Antibody design against an actinomycete phosphoglycerate mutase

The target is a phosphoglycerate mutase from Actinomycetes, a member of an enzyme family known for its role in glycolysis.

Target sequence: MAFTRLHLVRHGEQDPASDHAPEGGLSPRGREQAERLGRRLSNTPFAAIHHSPLARAAQTADLVAAHLGPVPRHACDHVTDRTPVPSPARRGDYPERWLSWLDDVPRDERDEDAKALRTAVEHFGATDDQDRNELLITHNFVIGWFVRHVLDAPEWRWIGLNLDNCALTVVEWDSSRPPRLITFNESVS

The binder is an antibody Fv with this starting sequence: VH: QVQLQQSGAELVKPGASVKLSCKASGYTFTINYMHWVKQRPGQGLEWIGEIYPSLDDTNYNQIFEGKATLTVDKSSTTAYLQLSSLTSEDSAVYYCARSELGIGAMDYWGQGTSVTVSS VL: DIVMTQSPSSLTVTAGEKVTMTCKSSQSLLSSFNGKNYLTWYQQIPGQPPKLLIYWASTRDSGVPDRFTGSGSGTDFTLTISSVQAEDLAVYYCQNTYSDPLTFGVGTKLELK

The site consists mostly of loops, around D19 to E23, P53, D77 to R82 and V105 to E109, with W101, D104 and F141 in nearby helices. It is rich in acidic side chains. Binder residues carry the label VH or VL, unlabelled residues belong to the target, and numbering is sequential along each chain. All structures here are computer models, and all effects on binding are predicted from them rather than measured. The running best begins as the starting design.

Is VH Y33Q + VL Y98Q predicted to bind more strongly than the running best? No, predicted binding weakens greatly. In the starting design, VH Y33 in CDR-H1 lies against D108 and hydrogen-bonds to its backbone, while VL Y98 in CDR-L3 hydrogen-bonds to D104. Glutamine can form hydrogen bonds but lacks the reach and flat surface of tyrosine. The mutant yields no reliable model of the complex, and neither substitution can be singled out.

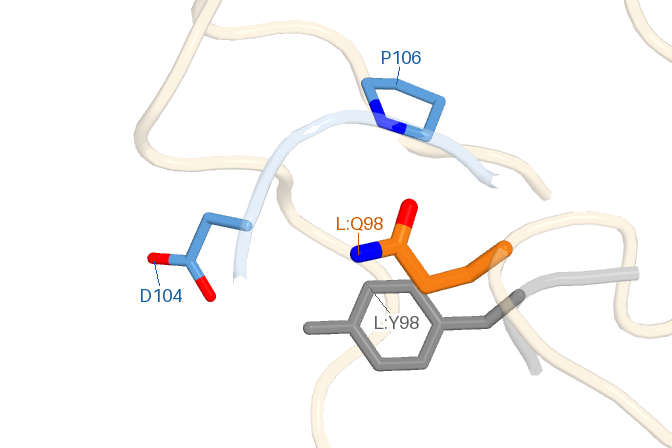
VL Y98Q beside D104 and P106, with the old side chain in gray, the new one in orange and target residues in blue. Throughout, dashed lines are the polar contacts of just the one model drawn; some don't hold up in repeat predictions, and the text doesn't count them.

Is VH S54N + VL T97D expected to gain affinity? No, predicted affinity falls sharply. VH S54 in CDR-H2 only grazes D77 and H78, and VL T97 in CDR-L3 only grazes R107. An aspartate near an arginine looks attractive, yet the mutant cannot be placed with confidence. Such faint original contacts do not explain the loss.

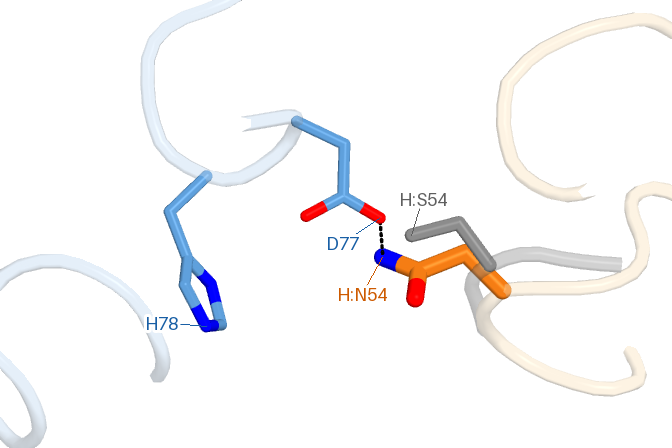
VH S54N with D77 and H78.

What is the computed verdict on VH I31K + VL Y38D? Strongly detrimental. VH I31 in CDR-H1 rests on P53 and D77, and VL Y38 in CDR-L1 rests on P106. No dependable binding mode emerges for the mutant. Both substitutions put a charge beside a proline ring, which probably suits a nonpolar partner better.

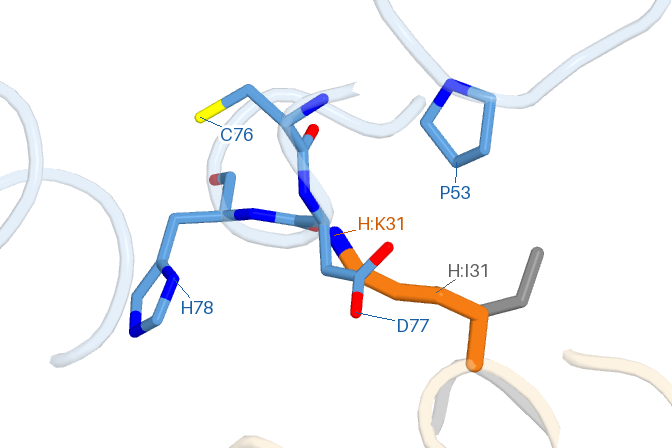
VH I31K laid onto the earlier design's pose, with P53, C76, D77 and H78.

Does the VH Y33V + VL N34T mutant show enhanced predicted affinity? No, it is greatly diminished. Valine cannot supply the side-chain hydrogen bond that VH Y33 makes to the D108 backbone, whereas VL N34 in CDR-L1 only brushes P106 to begin with. The mutant's placement is uncertain. Both mutants that replace VH Y33 fare badly, which suggests that the tyrosine matters, though each carries a second substitution.

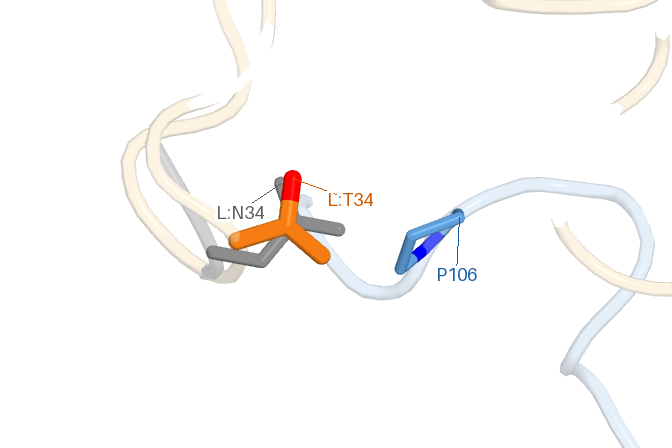
VL N34T laid onto the earlier design's pose, with P106.

Does VH I31F + VH E100Q bring about stronger modelled binding? Yes, stronger binding is predicted. VH F31 keeps the contacts with P53 and D77 and extends to A75. In CDR-H3, VH E100 sits close to the like charge of E23, while neutral VH Q100 settles against P22 and E23. Nearby, VH Y52 takes over from VH T30 in hydrogen-bonding to D77. Broader packing and relief of repulsion may both contribute, and this mutant becomes the running best.

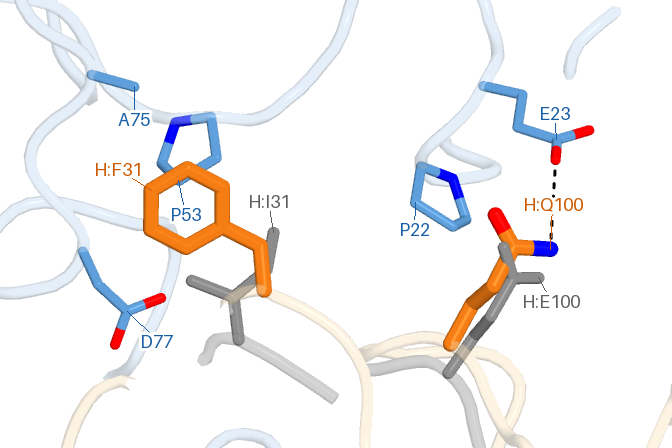
VH I31F + VH E100Q with P22, E23, P53, A75 and D77.

Is VH N59D + VL D100I a predicted gain in affinity? No, it reduces computed affinity substantially. VH N59 in CDR-H2 grazes R107, but its aspartate replacement finds no stable partner. VL D100 in CDR-L3 forms a salt bridge with R107, which isoleucine hardly reaches. VH Y33 also loses its hydrogen bonds to R82 and the D108 backbone, and VH Y52 leaves R82, so the cost may extend well beyond the salt bridge.

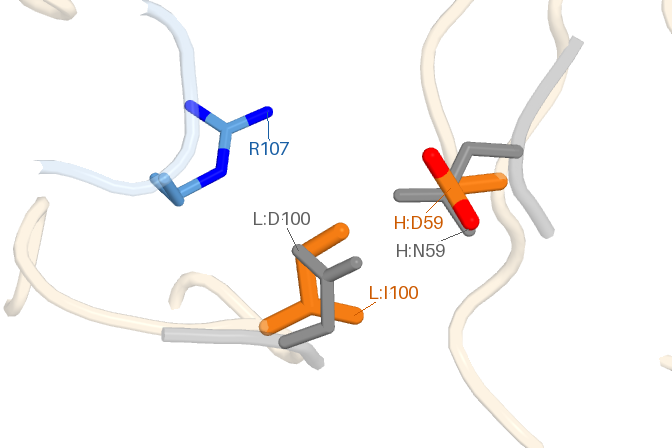
VL D100I + VH N59D with R107.

How do the predictions judge VH F31V + VL N34Y? Highly detrimental. Valine is probably too short to span P53, A75 and D77 as VH F31 does, and tyrosine adds bulk where VL N34 just skims P106. Without a trustworthy model of the mutant complex, either could be responsible.

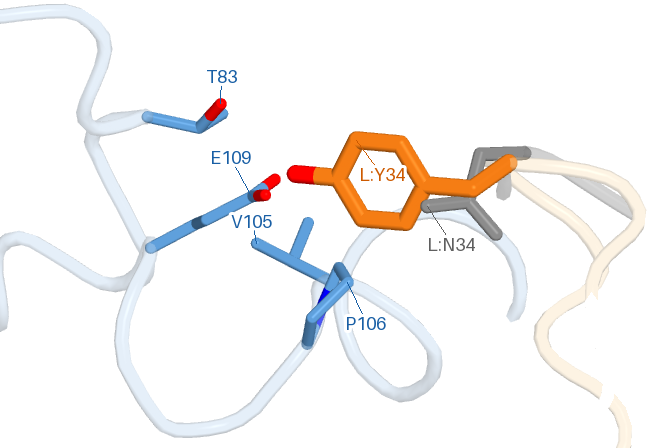
VL N34Y laid onto the earlier design's pose, with T83, V105, P106 and E109.

Is predicted affinity enhanced in VH S54D + VL F33R? No, it is much diminished, and no convincing complex is found. VH S54 now lies against D77, so aspartate there would bring like charges together. VL F33 in CDR-L1 nestles among T83, W101, D104, V105, P106 and F141, a largely nonpolar patch that likely suits a phenyl ring better than a charged arginine.

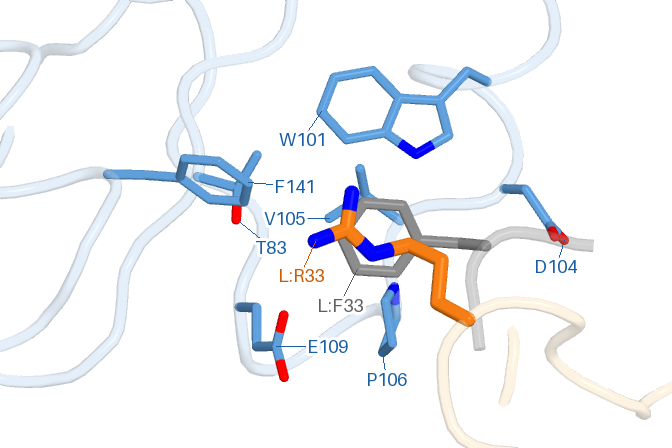
VL F33R with T83, W101, D104, V105, P106, E109 and F141.

Should VH L101S + VL D100R bind more strongly than the running best? No, modelled binding is far weaker. VH L101 in CDR-H3 leans on R82, whereas the small serine only brushes P22 and D108. VL R100 gains a salt bridge with D108 but presses its positive charge against R107, the former partner of VL D100. The VH Y33 hydrogen bonds and the contact of VH Y52 with R82 disappear too, and the new salt bridge apparently cannot compensate.

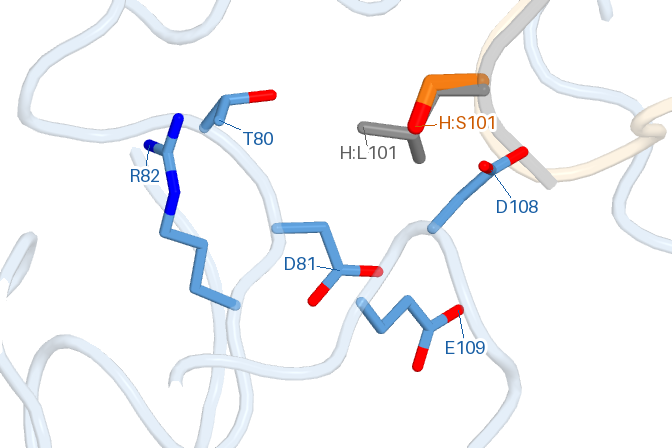
VH L101S with T80, D81, R82, D108 and E109.

Is VL N34R + VL Y98G expected to raise affinity? Yes, predicted affinity improves. Where VL N34 merely skims P106, arginine lies against it and forms salt bridges with D81 and E109. VL G98 gives up the tyrosine's hydrogen bond to D104, but its backbone hydrogen-bonds to that of R107. VL D100 also gains packing against R107, while VL F33 leaves P106. Matching the acidic pair is a plausible source of the gain, although the glycine may share the credit. Both substitutions join the running best.

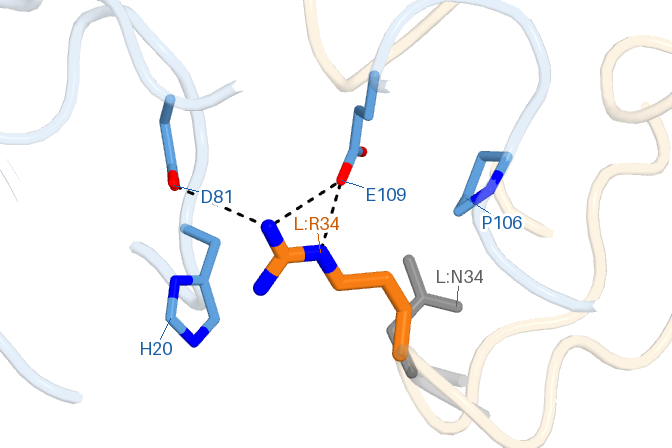
VL N34R with H20, D81, P106 and E109.

What is the modelled verdict on VH G102F + VL R34T? Detrimental. VH F102 in CDR-H3 retains the glycine's backbone hydrogen bond to D108 and adds contacts with P22, L54, D81 and E109. VL T34 touches H20 and P106 but cannot form the arginine's salt bridges. The acidic pair thus trades a countercharge for a nonpolar ring, probably a poor exchange. The VH Y33 hydrogen bonds and the contact of VH Y52 with R82 are lost as well.

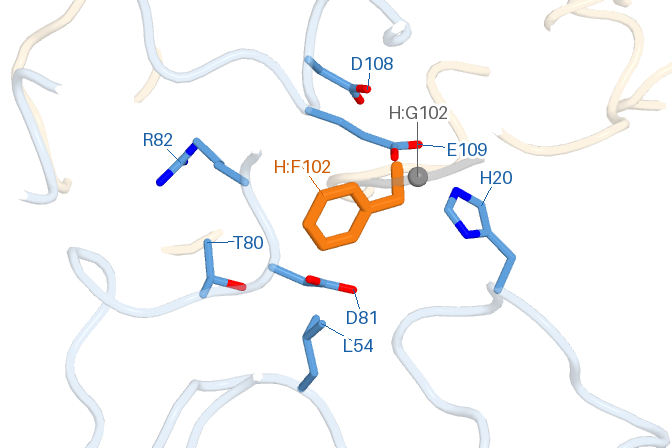
VH G102F with H20, L54, T80, D81, R82, D108 and E109.

Does VH L101S + VH G104Y show enhanced computed affinity? No, it is heavily diminished. In CDR-H3, VH G104 scarcely meets D108, while tyrosine lies against R107 and D108 and hydrogen-bonds to R107. However, VH S101 again gives up R82, and VH Y33 and VH Y52 lose the same contacts as before. Both mutants with this serine share that pattern, hinting that the leucine helps support the region around R82.

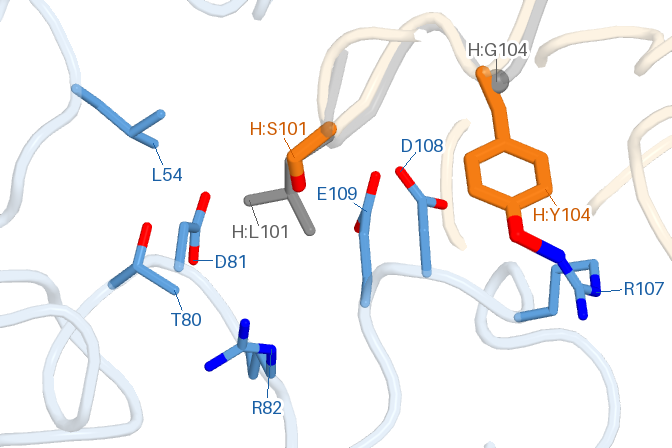
VH L101S + VH G104Y with L54, T80, D81, R82, R107, D108 and E109.

Does VH F31Y + VH L55H strengthen predicted binding? No; it roughly matches the running best, which stays as it is. VH Y31 covers P53, A75 and D77 just as phenylalanine does, suggesting that either ring fits. In CDR-H2, VH H55 keeps the leucine's contact with H78 and adds a hydrogen bond to D77. On an exposed acid, such a bond may do little more than replace one with water.

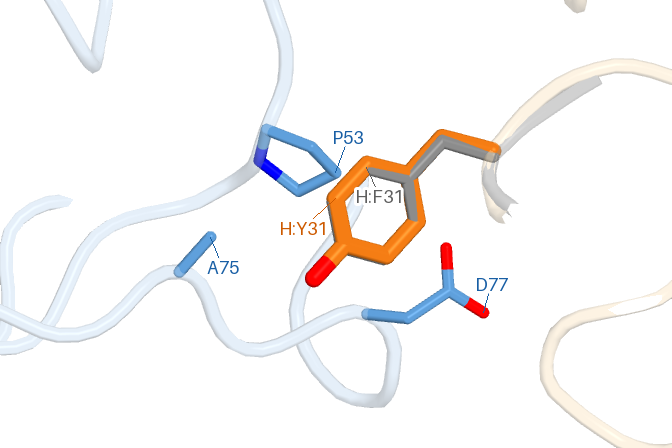
VH F31Y with P53, A75 and D77.

Is VH F31L + VL K36R a gain in modelled affinity? No, predicted affinity drops steeply. VH L31 touches P53 and D77 but misses A75. In CDR-L1, VL R36 preserves the salt bridge with D19 but loses the lysine's hydrogen bond to its backbone. VH Q100 also loses its hydrogen bond to E23. Both substitutions look conservative, and these modest contact changes only partly explain so large a drop.

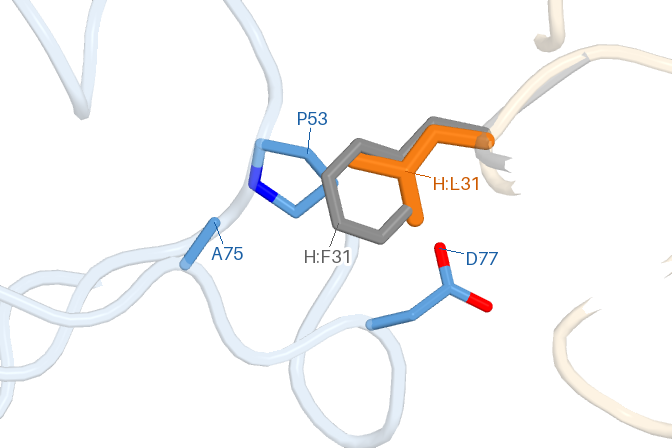
VH F31L with P53, A75 and D77.

What is the predicted verdict on VL G98F + VL D100L? About neutral, so neither substitution is carried forward. VL F98 keeps the backbone hydrogen bond with R107 and adds packing against D104 and P106. VL L100 gives up the salt bridge but still lies against R107. The effects may cancel, or both may be small. Either way, the backbone bond does not require glycine, and the salt bridge appears dispensable in this setting.

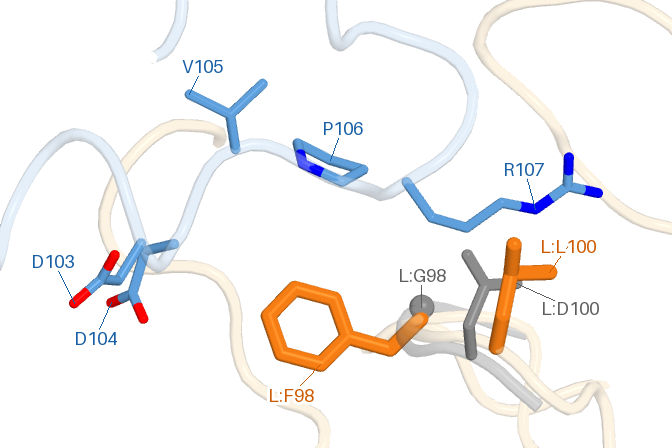
VL G98F + VL D100L with D103, D104, V105, P106 and R107.

The overall best carries VH I31F + VH E100Q + VL N34R + VL Y98G. It is predicted to bind far better than the starting design, with a confidently modelled interface.

Final sequence: VH: QVQLQQSGAELVKPGASVKLSCKASGYTFTFNYMHWVKQRPGQGLEWIGEIYPSLDDTNYNQIFEGKATLTVDKSSTTAYLQLSSLTSEDSAVYYCARSQLGIGAMDYWGQGTSVTVSS VL: DIVMTQSPSSLTVTAGEKVTMTCKSSQSLLSSFRGKNYLTWYQQIPGQPPKLLIYWASTRDSGVPDRFTGSGSGTDFTLTISSVQAEDLAVYYCQNTGSDPLTFGVGTKLELK

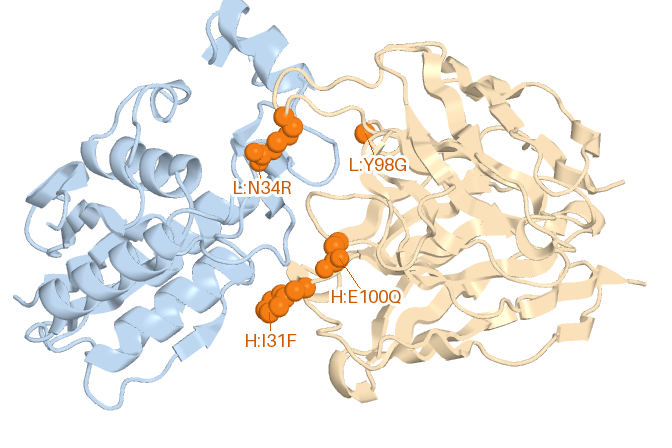
The whole final complex, with the target in pale blue, the binder in pale orange and side chains that differ from the start as orange spheres.

What does this target want from a binder? Since every mutant pairs two substitutions, the preferences are inferences. The predictions favor an aromatic ring at VH 31 over P53 and A75, a neutral amide at VH 100 beside E23, and arginine at VL 34 facing D81 and E109. They also favor keeping VH Y33, VH Y52 and VH L101 around R82 and D108, VL F33 against W101 and F141, VL Y38 on P106, and VL K36 at D19. R107 is held by a salt bridge from VH E50, the backbone of VL 98, and a side chain at VL 100, either aspartate or, alongside VL F98, leucine.

The predictions argue against like charges beside E23, D77 or R107, charged groups on the nonpolar patches, and smaller side chains at VH 31, VH 33 or VH 101. Above all, they disfavor disturbing the contacts around R82 and D108: every mutant modelled as losing the VH Y33 hydrogen bonds fares worse, whatever it gains elsewhere.